# Designing a minibinder against a bacterial four-helix bundle protein

The starting design is an 84-residue minibinder that lays its first two helices against a mostly helical patch on a bacterial four-helix bundle protein.

Target sequence: MKGFRGLKVWQEGKELAVEIYKITQKGAFYRDFSLKDQIRRSGVSFPSNIAEGDERETNREAVRFFYMAKGSLAELQTQLEIAFEIGYIDEATFRQLDEKCASLGKKLGSLIKYRSKGNGRKERGNG

Starting binder sequence: SKEELADELLELAEEGVGSMSDLSEAERAKIMQLAIDAIDKIIDVFENEELGDDALNAAIRAFSEVTGVPEDEVRERYERALRQ

Predicted structure:
């Protein structure tokens, strides 16, 4: 995989965004346009900010976007918990998605540490 | 080089902000974005020494205020980078 598509945190974040679209396409969640739009935006922003950060030449700019992705992840977790508490998703769905968010947060934290130590963009294959 | 100085300052910022208790992850992320803005200002001075000591002092102070890193430590890294 070339570029940001080779990052596990990006691949899994993109898959999570797809899952957010699937759970918001039905039932009461679909009819709540405000929360639906907000959670979809947070879900897409997470991998989008990672991709943009990975494209930056300097470590400080890459880390800037990775911290923006961290913020999107926190918003998503908040929105998932609200959706669960108002009955839009069941407990099993909430726990699964919340655990994926926690896992992504750890991977993103490791990526931030790697770049903040001055290591530069990881080589992930031939261009 | 300027890139090496920038990376050292980024690591210092992570250490300084990371030692701040009572920050949520969202607050930490916002503070780090401000710290990176301050790094940009220090690098601007590093690349353009004709801006003078007042510009350097202001940039170092801004970084120190955001990150909690002492100004003397920031200045030491800057001066070391000038010497290579």
């Amino acid at each position: 995989m070339k570029g940001f598509r080779g990052l596990k945190v990006w691949q899994e974040g993109k898959e999570l965004a797809v899952e957010i679209y699937k759970i918001t396409q039905k039932g009461a969640f679909y009819r709540d346009f405000s929360l639906k739009d907000q959670i979809r935006r947070s879900g897409v922003s997470f991998p989008s900010n990672i991709a943009e950060g990975d494209e930056r030449e300097t470590n400080r700019e890459a880390v800037r976007f990775f911290y923006m992705a961290k913020g999107s992840l926190a918003e998503l977790q908040t929105q998932l918990e609200i959706a669960f508490e108002i009955g839009y998703i069941d407990e099993a769905t909430f726990r699964q998605l919340d655990e994926k968010c926690a896992s992504l947060g750890k991977k993103l934290g490791s990526l931030i540490k790697y770049r903040s130590k001055g290591n530069g963009r990881k080589e992930r294959g031939n261009g | 080089s300027k890139e090496e100085l920038a990376d050292e300052l980024l690591e210092l910022a992570e250490e300084g902000v990371g030692s701040m208790s009572d920050l949520s992850e969202a607050e930490r992320a916002k503070i780090m974005q401000l710290a990176i803005d301050a790094i940009d200002k220090i690098i601007d001075v590093f690349e353009n020494e004709e801006l003078g000591d007042d510009a350097l002092n202001a940039a170092i102070r801004a970084f120190s205020e955001v990150t909690g890193v002492p100004e003397d430590e920031v200045r030491e890294r800057y001066e070391r980078a000038l010497r290579q």

On binder helix 1, L10 rests against the target's N59, R60, V63 and S116, flanked by hydrogen bonds from D7 and E14. Helix 2 brings nonpolar side chains to the target's R60, V63, R64 and Y67, and acidic ones to R60, R64 and K70.

All structures and binding outcomes here are a model's predictions, with no assay behind them. Each variant is built on and compared with the working design, the best so far. Mutations are always in the binder.

## 1. E15→D

What happens when this helix 1 acid is shortened? The variant performs about equally in silico, so the starting design stays. Neither side chain keeps steady contact with the target. Nearby, the binder's E14 loses its packing on target Y67 and its hydrogen bond to S116, at no evident cost.

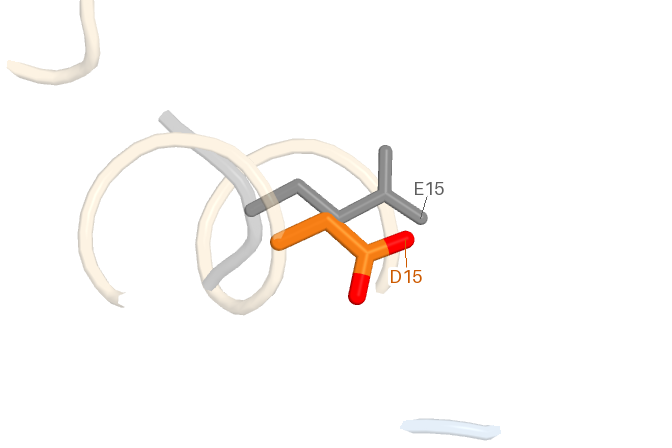
E15→D has no target residue near enough to draw; close-ups show old side chains in gray, new ones in orange and target residues in blue. Throughout, dashed lines are the polar contacts of just the one model drawn; the text goes by what most predictions agree on, which may be fewer bonds.

## 2. E15→D and Q33→M

What if that mutation is joined by a methionine on helix 2? The modelled interaction gets stronger, and both mutations enter the working design. Q33 only grazes the target's R64, Y67 and M68, whereas M33 settles against R64, plausibly along its hydrocarbon stem. D15 still has no steady contact and made no difference alone, so methionine probably supplies the gain.

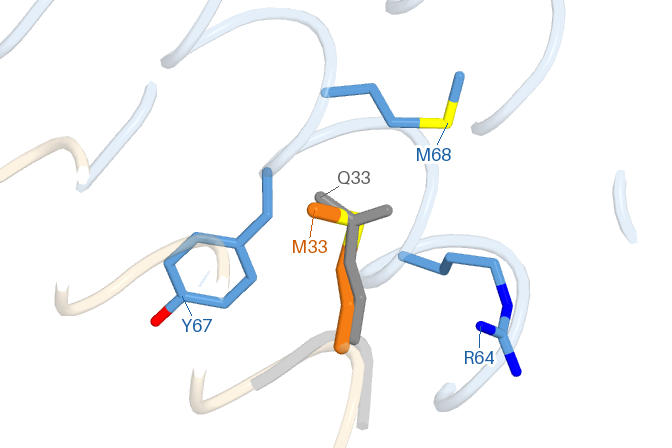
Q33→M with the target's R64, Y67 and M68.

## 3. E11→Y and E14→R

Can tyrosine and arginine replace these helix 1 acids? The variant underperforms in silico. E11 rests on the target's K117, but Y11 merely brushes S116. R14 lies against target K113 and S116, without E14's hydrogen bonds to Y67 and S116. Making the binder more positive near lysines may be unfavorable, though either mutation could be responsible.

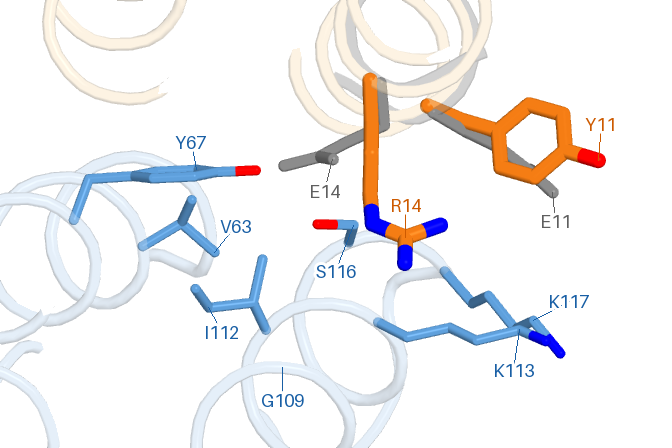
E14→R and E11→Y with target residues including Y67, K113, S116 and K117.

## 4. L10→D and I39→E

What about an acid in place of a nonpolar residue on each helix? By the model, this variant is far less likely to bind, and it has no reliable placement. L10 sits amid the target's N59, R60, V63 and S116, and I39 leans on R60. Acids might seem suited to an arginine, but these positions probably need nonpolar packing, and burying charge is costly.

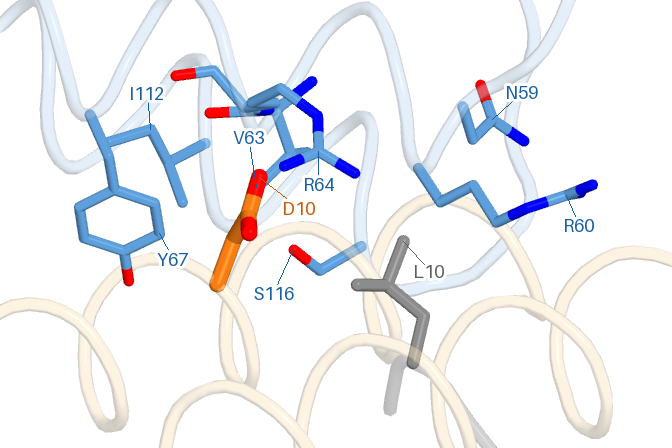
L10→D, overlaid on the earlier design's pose, with target residues including N59, R60, V63 and S116.

## 5. L10→N

Does an uncharged polar residue suit position 10? The modelled interaction gets much weaker, and the pose becomes uncertain. This mutation stands alone, so it shows that L10 matters. Asparagine is close to leucine in size, but its amide is presumably a poor substitute against the target's V63 and the stem of R60.

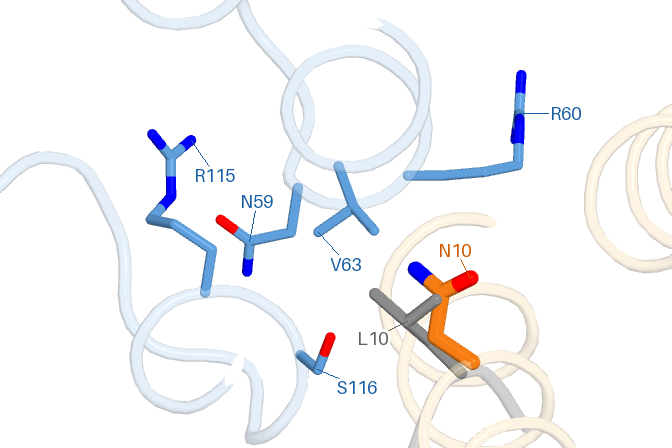
L10→N with the target's N59, R60, V63, R115 and S116.

## 6. E14→T and D40→E

How does a threonine on helix 1 fare with a longer acid on helix 2? The pair underperforms in silico. T14 keeps its contact with the target's S116 but no longer reaches Y67. E40 touches target R60 yet lacks D40's salt bridges to R60 and R64, and the binder's M33 slips off R64. The lost charge pairing is a plausible cause, though the mutations are not separated.

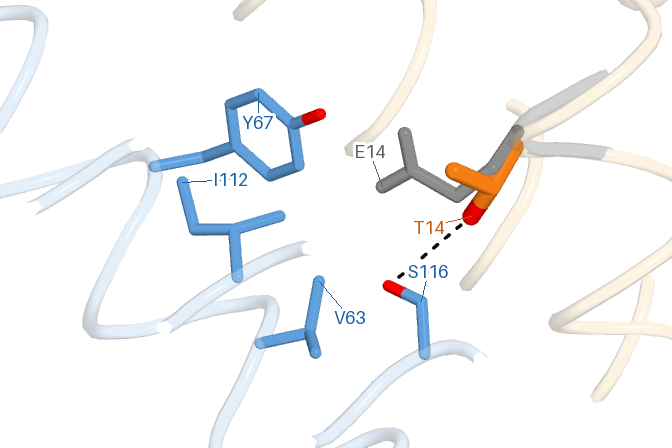
E14→T with the target's V63, Y67, I112 and S116.

## 7. E25→R and D40→E

And if D40→E accompanies a charge reversal on the same helix? Binding becomes far less likely by the model, which finds no dependable pose. E25 forms a salt bridge with the target's K70, which arginine would be expected to repel. That may compound the loss of D40's pairing with R60 and R64.

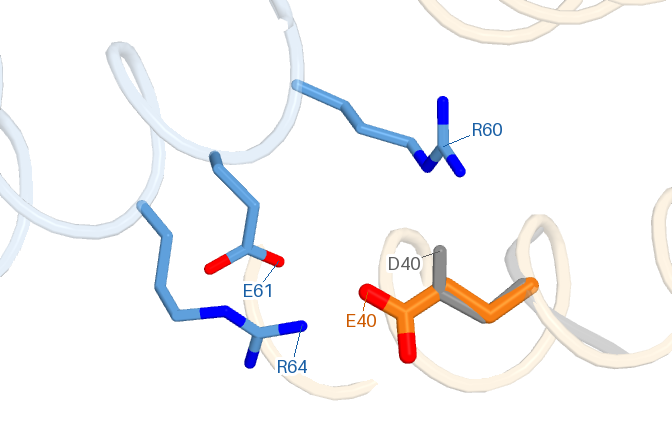
D40→E, overlaid on the earlier design's pose, with the target's R60, E61 and R64.

## 8. I39→V

Does removing a single carbon from helix 2 matter? It does: the modelled interaction gets weaker. Valine still lies against the target's R60, so the contacts alone do not explain the drop. The longer isoleucine may simply fill that space better.

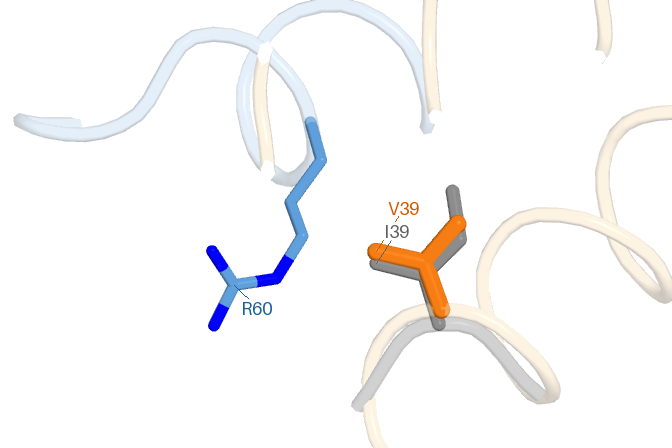
I39→V with the target's R60.

## 9. L10→F and E11→D

What follows from an aromatic ring and a shorter acid on helix 1? The variant underperforms badly in silico and cannot be placed with confidence. Phenylalanine is nonpolar, but may be the wrong shape for L10's place between the target's R60, V63 and S116. Shortening E11 could also cost its contact with K117.

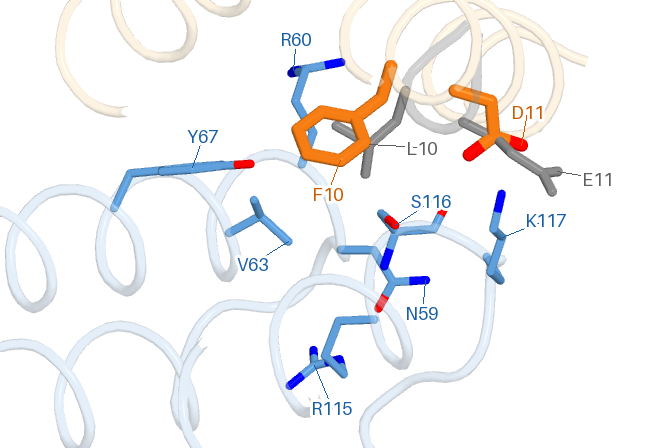
L10→F and E11→D with target residues including R60, V63, S116 and K117.

## 10. L10→M and A29→H

Would a flexible methionine on helix 1 work with a histidine on helix 2? The model rates this variant much less likely to bind and leaves its position unresolved. Methionine lacks leucine's branched shape, while histidine adds bulk where little A29 meets the target's Y67. Either could spoil a close fit.

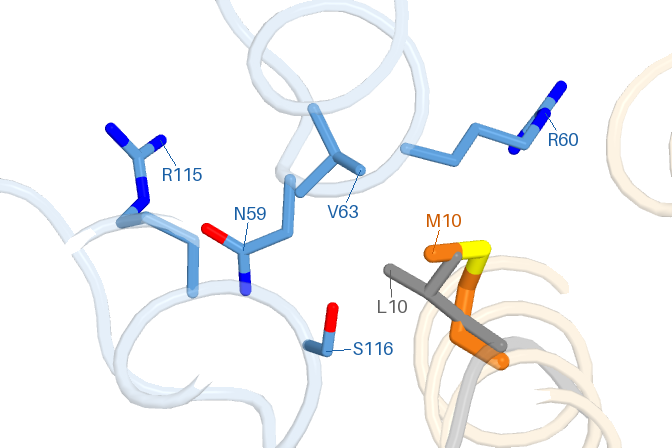
L10→M with the target's N59, R60, V63, R115 and S116.

## 11. L10→F and I36→E

How does L10→F behave alongside an acid on helix 2? The modelled interaction weakens sharply, with no convincing pose. L10 and I36 both cover the target's R60 and V63, and I36 also reaches R64. Adding bulk and charge together probably disrupts this nonpolar center.

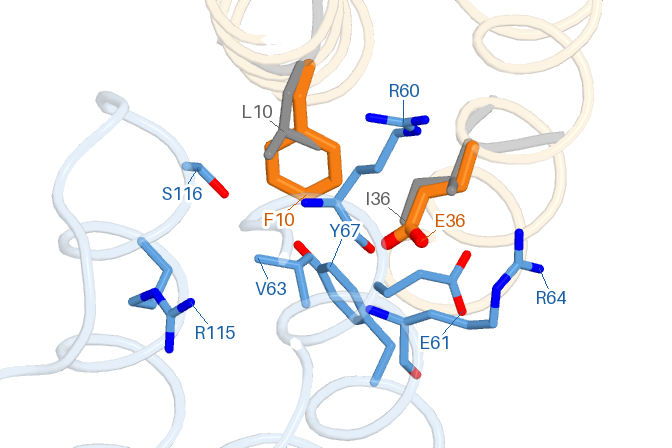
L10→F and I36→E, overlaid on the earlier design's pose, with target residues including R60, V63 and R64.

## 12. D7→M and E11→Q

Can helix 1 trade these acids for neutral residues? This variant heavily underperforms in silico, and its placement is unreliable. Methionine cannot reproduce D7's side-chain hydrogen bonding near the target's N59, and glutamine removes a negative charge beside K117. The share of each is unknown.

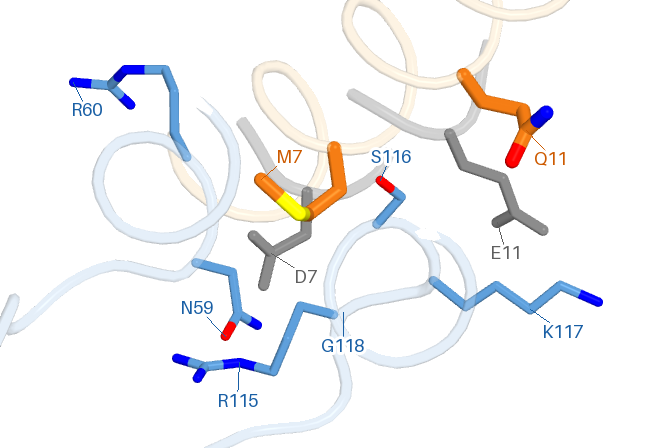
D7→M and E11→Q with target residues including N59, K117 and G118.

## 13. E14→Y

What does tyrosine do at position 14? The modelled interaction gets much stronger, and Y14 joins the working design. E14's hydrogen bonds to the target's Y67 and S116 give way to packing against K113, S116 and K117. A flat ring against lysine stems is a likely source of the gain.

The rest of the interface adjusts too. The binder's D15 now forms a salt bridge with target K117, E25 packs against K70, M33 moves from R64 to Y67, and L10 loses contact with V63.

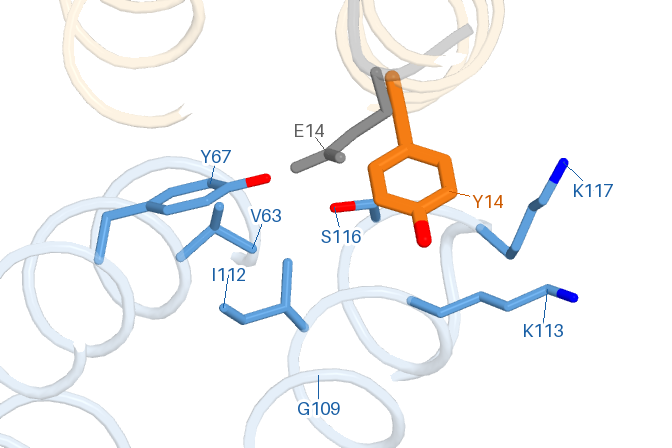
E14→Y with target residues including Y67, K113, S116 and K117.

## 14. A6→G and I31→L

Do a glycine on helix 1 and a leucine on helix 2 change anything? Together they outperform the working design in silico, and both are carried forward. Position 6 only skims the target's R60 before and after, and position 31 has no steady target contact. The contacts leave this gain unexplained.

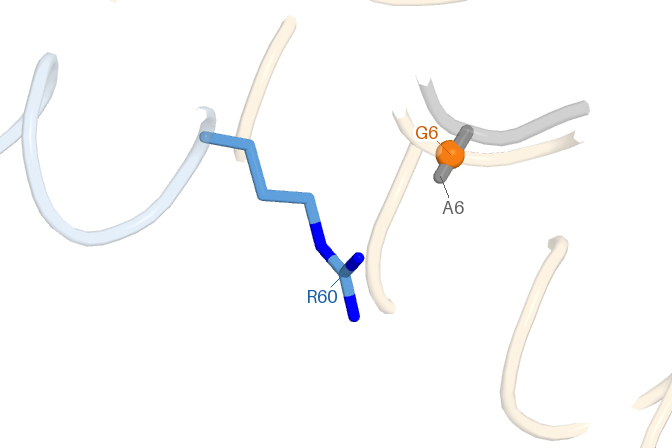
A6→G with the target's R60.

## 15. I36→Q and D40→W

What if helix 2 takes glutamine and tryptophan? By the model, binding is far less likely, and no trustworthy pose emerges. Glutamine puts a polar group where I36 covers the target's V63, and tryptophan cannot make D40's salt bridges to R60 and R64. Both losses could contribute.

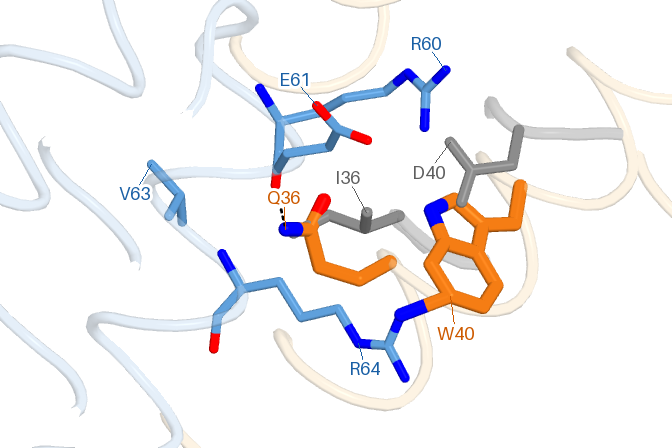
I36→Q and D40→W with the target's R60, E61, V63 and R64.

## 16. G6→Y and D40→K

How about tyrosine early in helix 1 and lysine on helix 2? The modelled interaction becomes much weaker, leaving the pose in doubt. Lysine might complement the target's E61, which lies near D40, but it would also face the positive R60 and R64. Tyrosine at position 6 may crowd R60 as well.

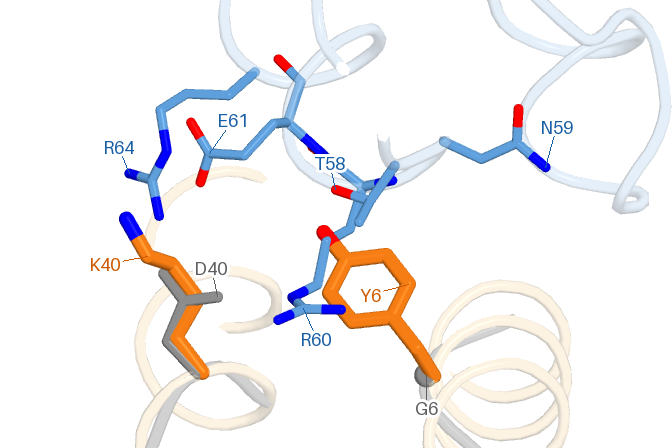
D40→K and G6→Y, overlaid on the earlier design's pose, with target residues including R60, E61 and R64.

## 17. Y14→K and A29→R

Is a basic residue on each helix tolerated? The variant underperforms by a wide margin in silico, without a settled pose. Lysine replaces the ring with a positive charge beside the target's K113 and K117, while arginine needs much more room than A29 occupies against Y67. Repulsion and crowding are both plausible.

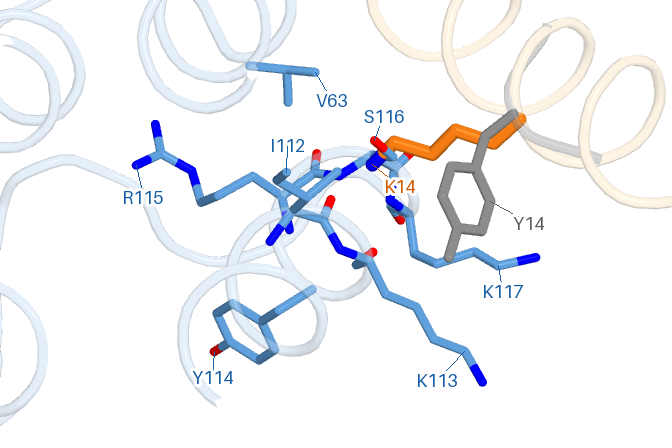
Y14→K, overlaid on the earlier design's pose, with target residues including K113, S116 and K117.

## 18. D7→P and Y14→W

What do proline and a larger ring do to helix 1? The model finds this variant much less likely to bind and cannot position it reliably. Proline can distort a helix and would forfeit D7's hydrogen bond to the target's N59. Tryptophan may fit K113, S116 and K117 less well than tyrosine, but it is not tested alone.

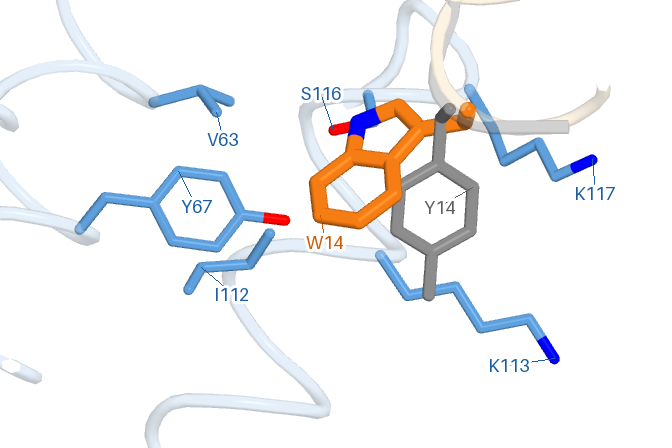
Y14→W, overlaid on the earlier design's pose, with target residues including K113, S116 and K117.

## What the predictions favor

The best design overall is variant 14, carrying A6→G, E14→Y, E15→D, I31→L and Q33→M. It far outperforms the starting design in silico, and its interface is predicted with confidence.

Final binder sequence: SKEELGDELLELAYDGVGSMSDLSEAERAKLMMLAIDAIDKIIDVFENEELGDDALNAAIRAFSEVTGVPEDEVRERYERALRQ

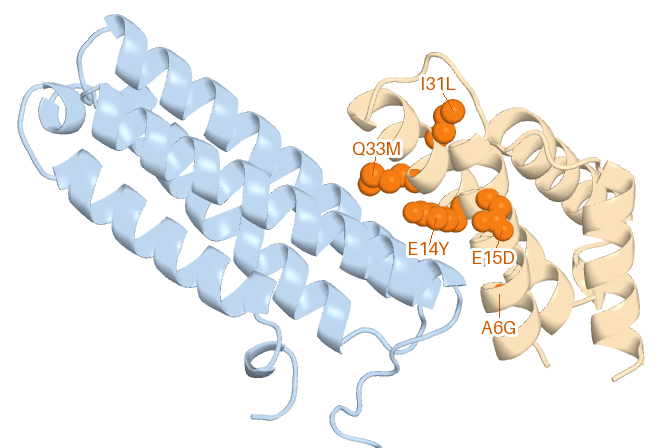
The final complex, with the target in pale blue, the binder in pale orange and side chains that differ from the start as orange spheres.

The predictions favor a closely fitted nonpolar center. The binder's L10, I36 and I39 gather around target R60, while A29, M32 and M33 meet Y67. Tyrosine at binder position 14, against the target's K113, S116 and K117, gives the largest predicted gain.

Around that center, the model favors acids facing this largely positive surface: binder E11 and D15 at target K117, E25 at K70, D37 at R64, and D40 at R60 and R64, with D7 hydrogen bonding to N59.

The clearest things to avoid are asparagine at position 10 and valine at 39, each unfavorable alone. Paired mutations also argue, less directly, against any other replacement of L10 or D40, polar residues at 36, bulk at 29, and positive charges facing the target's lysines and arginines.